Interviewer: A tyrosine at the very end of the chain marks one edge of the site on our target, a putative head tail joining protein.

The target sequence is: MIVSLEEIKEYLRLEADYKEDDNLLLSLLKAAEEDLENRTGKVFNETNKSELVSLYVKMYVAEQYEKRGATESNSEKVRFVLESIISQISICSRY

The starting minibinder, 66 residues long, is: QRSREAVLEMMEDGGDPTLRDAYRELLELLRRVAGSDPERAAHLERIMDGIVDIYRHRAAARRARQ

Predicted starting complex, target first:
């Protein structure tokens, strides 16, 4: 797990005891991790993750979570940032 | 670098605290690589510019609703 449920709730400004969306958030975290691994060809965990890897997951989940209830979106701009992060991760992660 | 700190201060009013937090994390990373890895620094600056673009777009939308 790259980002914990507690971490993503803090990032989204959700109360720790607000559990109504926990299953949704866990599913989105899993989707974000799978997308990251598919795009980079790398497997990340708590010991080898970086600030950009964590930020990717957080921004991916935030976009999907906020978008589910709203019609106005700047998804194109968020996608640009996410793709830019993937590019940086691919360059810097070549050990 | 000083202009990046002014951008972070602009975001401080809490209009988009998640974007501010993301920008701050990237600025700290940029400070660690500045001067030693210019290709990496350029990529980080691109990411940070994208976050500012999101912030400005959302700020404009908020003003239009007022």
């Amino acid at each position: 797990m790259i980002v914990s449920l507690e971490e993503i709730k803090e990032y989204l400004r959700l109360e720790a005891d607000y559990k109504e969306d926990d299953n949704l958030l866990l599913s989105l975290l899993k989707a974000a991790e799978e997308d990251l691994e598919n795009r980079t060809g790398k497997v990340f965990n708590e010991t080898n993750k970086s600030e950009l890897v964590s930020l990717y997951v957080k921004m991916y989940v935030a976009e999907q979570y906020e978008k589910r209830g709203a019609t106005e979106s700047n998804s194109e701009k968020v996608r640009f940032v996410l793709e830019s992060i993937i590019s940086q991760i691919s360059i810097c992660s070549r050990y | 670098q000083r202009s990046r700190e002014a951008v972070l201060e602009m975001m401080e009013d809490g209009g988009d605290p998640t974007l501010r937090d993301a920008y701050r994390e990237l600025l700290e990373l940029l400070r660690r690589v500045a001067g030693s890895d210019p290709e990496r620094a350029a990529h980080l600056e691109r990411i940070m510019d994208g976050i500012v673009d999101i912030y400005r777009h959302r700020a404009a939308a908020r003003r239009a609703r007022q």

What kind of evidence do we have?

Designer: Structures and binding outcomes alike are computed predictions, not measurements.

Interviewer: What does H43A, in the binder's third helix, do?

Designer: Predicted affinity rises, and the change is kept. The starting design has no reliably modelled placement, whereas now Ala43 rests against target Gln88. The smaller side chain may let the helix approach more closely.

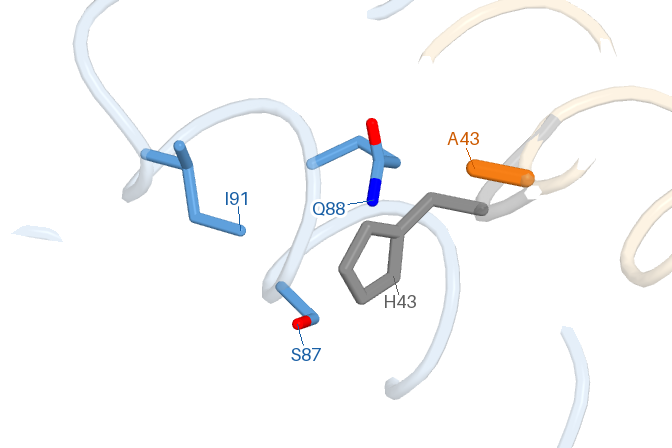
H43A near target Ser87, Gln88 and Ile91, with the old side chain gray, the new one orange and target residues blue. The close-ups each come from a single predicted structure, whose polar contacts are dashed; a bond that most other predictions lack is treated as absent in the text.

Interviewer: How about adding A22L and E25K in the second helix, with R40L in the third?

Designer: Predicted affinity falls sharply, and no dependable placement remains. Beforehand, Ala22 grazes target Tyr11, Leu55 and Met59, Glu25 forms a salt bridge with target Lys58, and Arg40 brushes target Tyr95. Crowding or charge reversal could be responsible, but the effects cannot be separated.

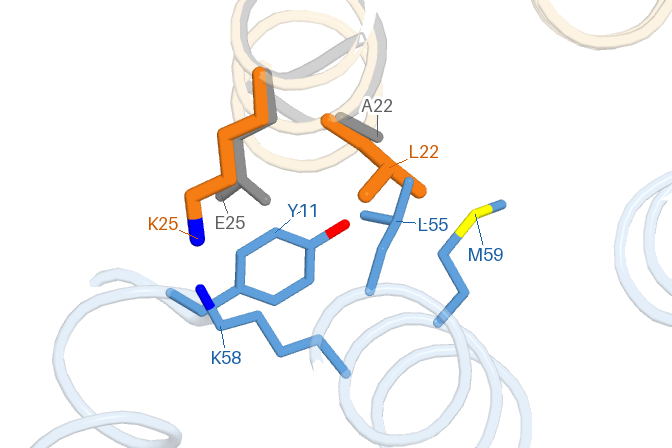
A22L and E25K laid onto the earlier pose, with target Tyr11, Leu55, Lys58 and Met59.

Interviewer: And D37I in a binder loop, with R58H in the third helix?

Designer: There is a large fall in predicted affinity, and the placement becomes uncertain. Asp37 has no regular partner, but Arg58 pairs with target Glu66. A shorter, mostly neutral histidine would probably lose that salt bridge, though the loop change may also matter.

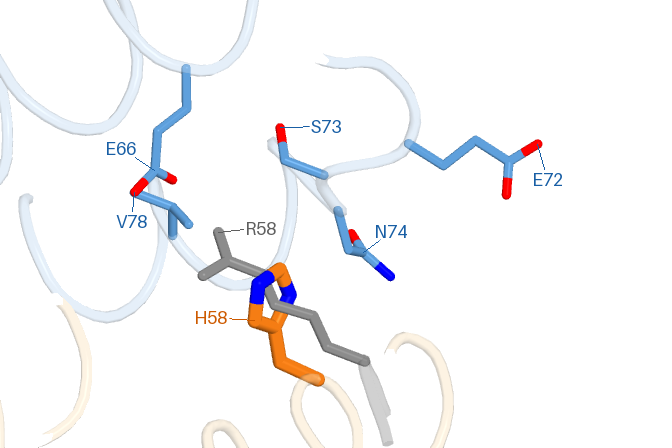
R58H laid onto the earlier pose, with target Glu66, Glu72, Ser73, Asn74 and Val78.

Interviewer: What about Q66R, at the binder's tail?

Designer: Predicted affinity holds about level. Neither side chain consistently reaches the target, and the best design so far still carries only H43A.

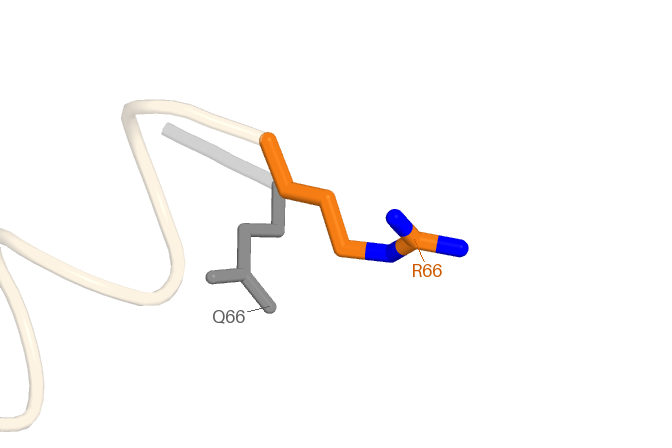
Q66R, with no target residue near enough to draw.

Interviewer: How do T18S and L26K, both in the second helix, fare?

Designer: Predicted affinity falls steeply, leaving no trustworthy pose. Thr18 normally lies against target Tyr11, and Leu26 against target Leu55. Serine removes a methyl group and lysine brings charge to a hydrophobic contact, so either could disrupt the packing.

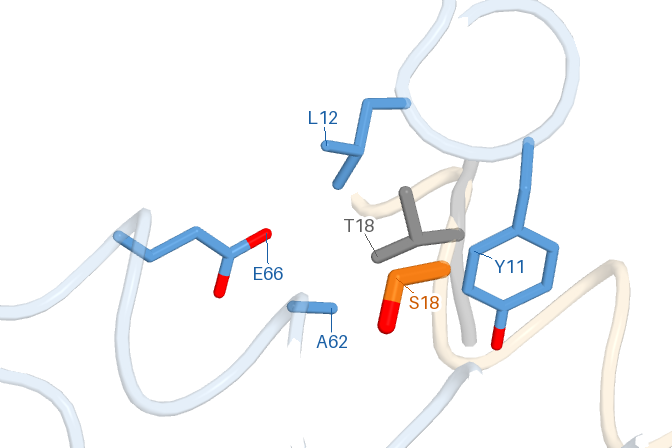
T18S laid onto the earlier pose, with target Tyr11, Leu12, Ala62 and Glu66.

Interviewer: What happens with H57E, in the third helix?

Designer: Predicted affinity rises, making this the best design so far. His57 hydrogen-bonds to target Asn74 and touches both it and Lys77. Glu57 bonds to target Ser75 instead and stays against Lys77, whose positive charge may suit it. Elsewhere, binder Asp53 loses its salt bridge to that lysine, and binder Arg20 is no longer close to the like-charged target Arg13.

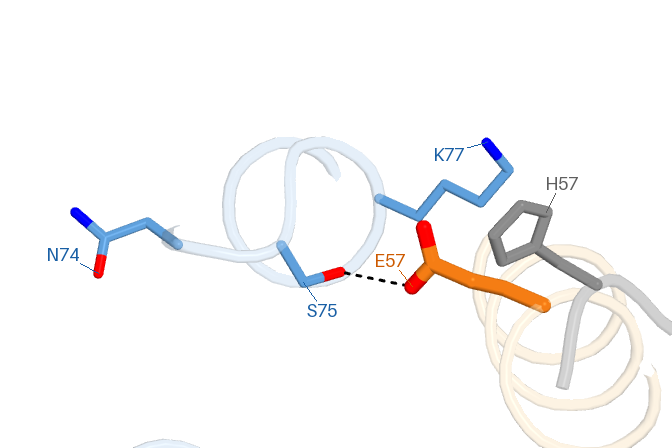
H57E with target Asn74, Ser75 and Lys77.

Interviewer: From there, what about E25T in the second helix and R56E in the third?

Designer: The pair raises predicted affinity, and both carry forward. Glu25 gives up its salt bridge to target Lys58, while Thr25 lightly touches target Glu51 and Leu55. Binder position 56 has no lasting contact either way. These contacts do not explain the gain.

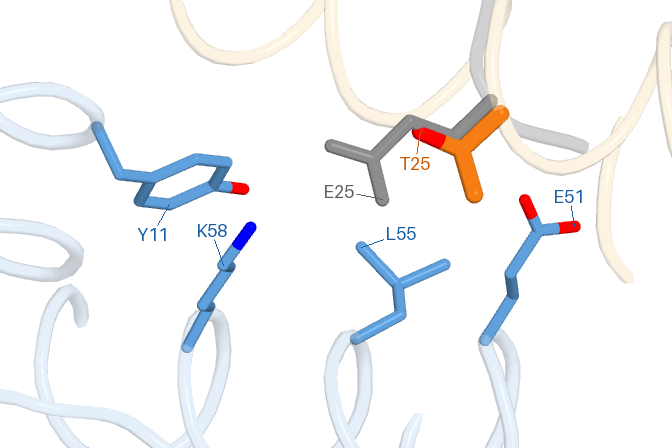
E25T with target Tyr11, Glu51, Leu55 and Lys58.

Interviewer: And G50V, midway along the third helix?

Designer: Predicted affinity falls, so glycine stays. Gly50 just skims target Phe80 and Val81, whereas valine presses on both and on target Lys77. Binder Arg40 gains contacts, but Ile54 loses target Val81 and Glu57 loses its bond to target Ser75. The added bulk may displace this stretch of helix.

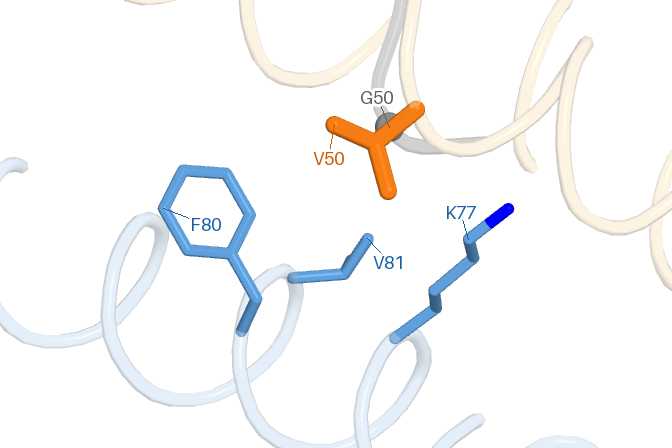
G50V with target Lys77, Phe80 and Val81.

Interviewer: What comes of combining R20M, A22L and E57D?

Designer: A steep fall in predicted affinity. In the second helix, Arg20 is again near target Arg13, and methionine removes that repulsion. Leu22 sits against target Tyr11 and Met59, while binder Thr18 loses its hydrogen bond to the Tyr11 backbone. The shorter Asp57 trades the bond to target Ser75 for a salt bridge with Lys77. The lost hydrogen bonds may outweigh the gains, but no single change can be blamed.

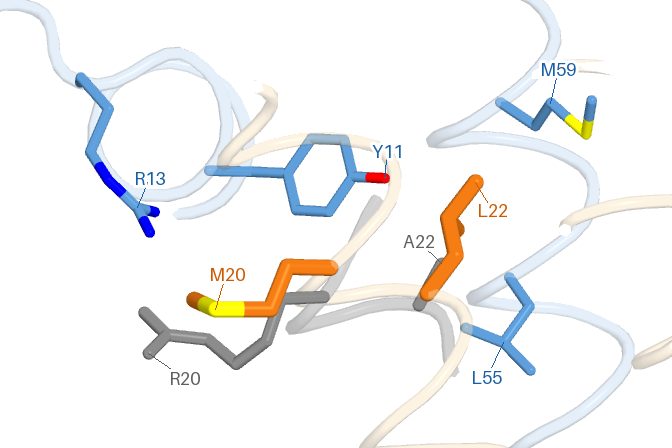
A22L and R20M with target Tyr11, Arg13, Leu55 and Met59.

Interviewer: How about E28R in the second helix, with E45R and I51V in the third?

Designer: Predicted affinity rises, and all three join the best design so far. Arg28 turns a like-charge encounter with target Glu51 into a salt bridge. Binder position 45 has no regular partner before or after. Ile51 contacts target Met59 and Val81, while the smaller valine keeps only Val81. Binder Arg40 also gains target Cys92. This variant alone cannot assign the credit.

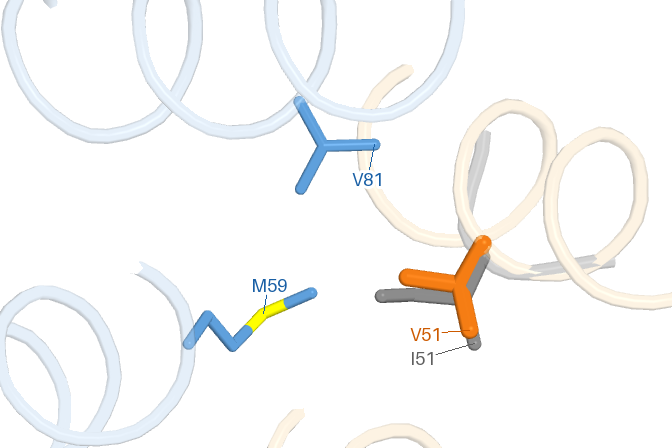
I51V with target Met59 and Val81.

Interviewer: What do Q1P at the binder's start and R46Q in the third helix do?

Designer: They leave predicted affinity essentially unchanged, and neither is kept. The first residue has no stable contact in either form. Gln46 lies more fully against target Phe80 than Arg46 does, without evident benefit.

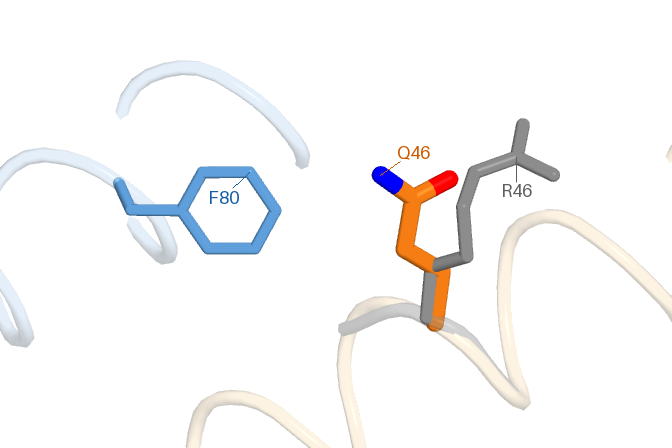
R46Q with target Phe80.

Interviewer: And I54E, in the third helix?

Designer: Predicted affinity falls. Ile54 nestles among target Lys77, Val78 and Val81. Glutamate loses Val81, approaches the negative target Glu63, and takes over the bond to target Ser75 from binder Glu57. A charge seems poorly suited to this largely hydrophobic spot.

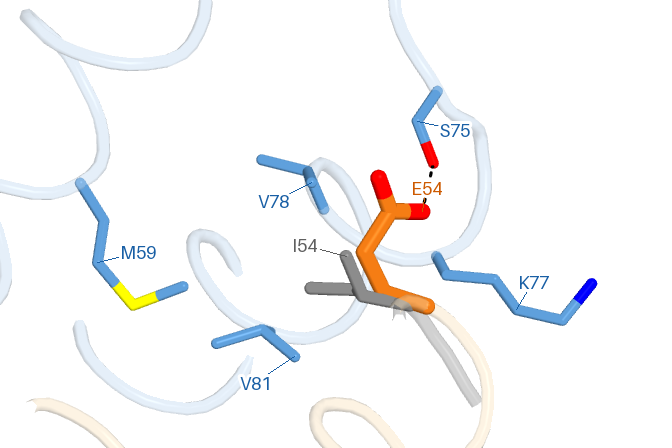
I54E with target Met59, Ser75, Lys77, Val78 and Val81.

Interviewer: What about I54L there, together with L44R in the same helix?

Designer: Predicted affinity falls a long way. Leu44 leans on target Tyr95, but arginine only grazes target Gln88 and Cys92, and binder Arg40 loses the tyrosine too. Leu54 keeps target Lys77 and Val78 yet misses Val81, as glutamate does. Side-chain shape may matter here, although either change could drive the loss.

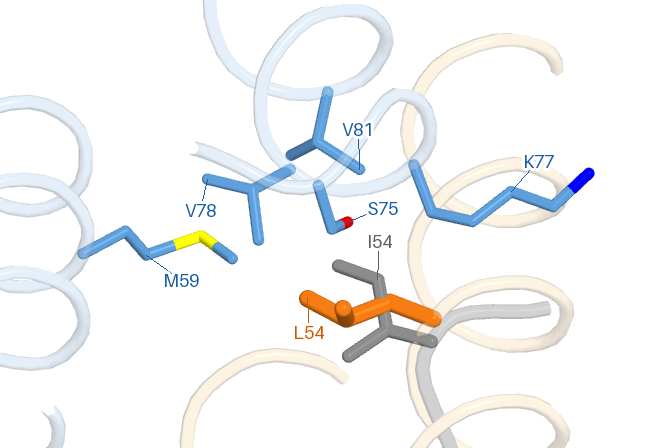
I54L with target Met59, Ser75, Lys77, Val78 and Val81.

Interviewer: How does A22R fare on its own?

Designer: Predicted affinity drops sharply, and the binder has no reliable placement. Alanine sits lightly against target Tyr11, Leu55 and Met59, where a long, charged arginine probably cannot fit. Both variants containing Leu22 are also consistent with limited room.

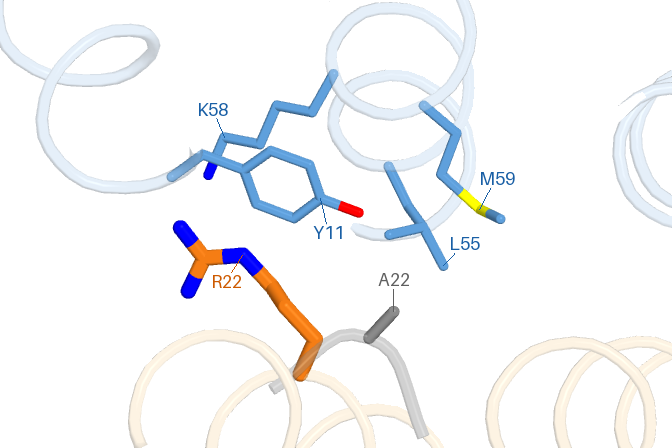
A22R laid onto the earlier pose, with target Tyr11, Leu55, Lys58 and Met59.

Interviewer: What does E57H, restoring the original histidine, do?

Designer: Predicted affinity falls, so Glu57 stays. Histidine moves the hydrogen bond from target Ser75 back to Asn74 and still touches target Lys77. Binder Asp53 and Arg58 gain salt bridges to target Lys77 and Glu63 respectively, but these apparently do not compensate.

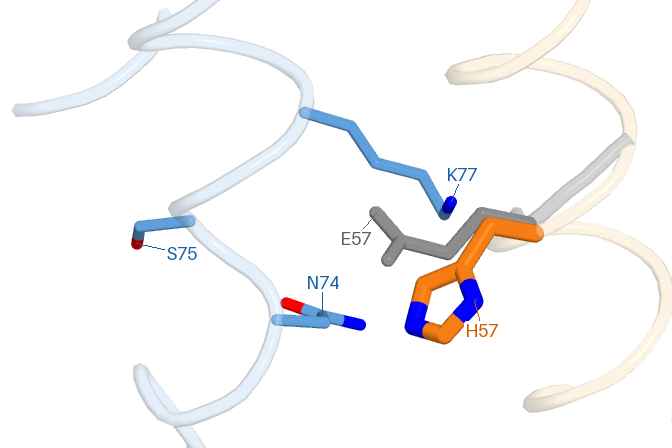
E57H with target Asn74, Ser75 and Lys77.

Interviewer: And R40S combined with I54E?

Designer: The fall in predicted affinity is large, with no convincing pose. Serine is probably too short to replace Arg40 against target Cys92 and Tyr95, while Ile54's hydrophobic side chain is also gone. Since I54E alone costs less, Arg40 appears to contribute, at least in this combination.

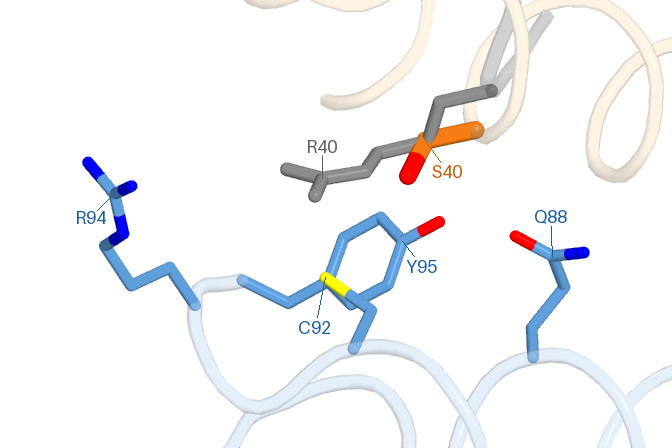
R40S laid onto the earlier pose, with target Gln88, Cys92, Arg94 and Tyr95.

Interviewer: What about R28E, restoring that glutamate in the second helix?

Designer: Predicted affinity stays about the same, and Arg28 is retained. Its salt bridge to target Glu51 reverts to a like-charge pairing at little apparent cost. The earlier gain therefore seems to owe more to I51V, E45R or both.

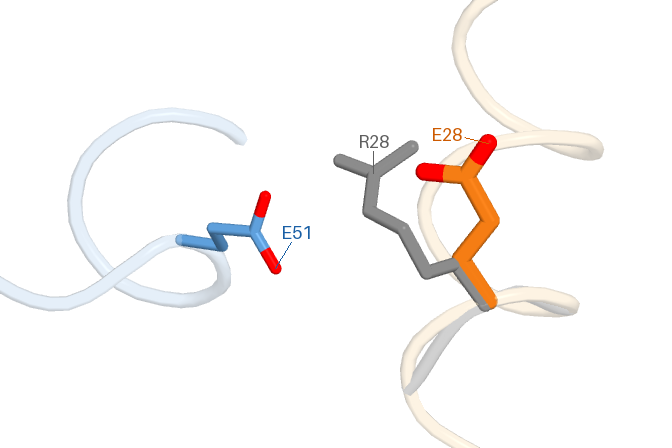
R28E with target Glu51.

Interviewer: Which design comes out best overall?

Designer: The one carrying E25T, E28R, H43A, E45R, I51V, R56E and H57E. Its predicted affinity is far above the start's, and its interface is modelled with confidence.

Its sequence is: QRSREAVLEMMEDGGDPTLRDAYRTLLRLLRRVAGSDPERAAALRRIMDGVVDIYEERAAARRARQ

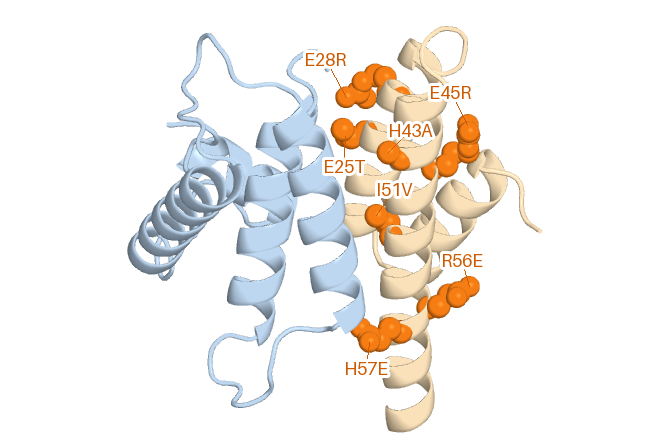
The whole final complex, with the target pale blue, the binder pale orange and side chains that differ from the start as orange spheres.

Interviewer: So what does this target want from a binder?

Designer: The predictions favor two helices with closely fitted hydrophobic contacts. On the binder's second helix, Thr18 meets target Tyr11, Leu26 meets target Leu55, and Leu29 reaches target Leu52 and Tyr95. On the third, Arg40 and Leu44 also cover that terminal tyrosine, Ile47 lies on target Ser84 and Ile85, and the branched Val51 and Ile54 share target Val81.

They also favor small residues at binder positions 22, 43 and 50, and glutamate at 57 for target Ser75. Binder Asp21, Arg32 and Arg58 form salt bridges with target Arg13, Glu51 and Glu66 respectively, though none is tested alone. The predictions argue against bulk at binder positions 22 and 50, negative charge at 54 and, less certainly, positive charge at 26 or 44. An extra salt bridge or fuller contact does not by itself promise higher predicted affinity.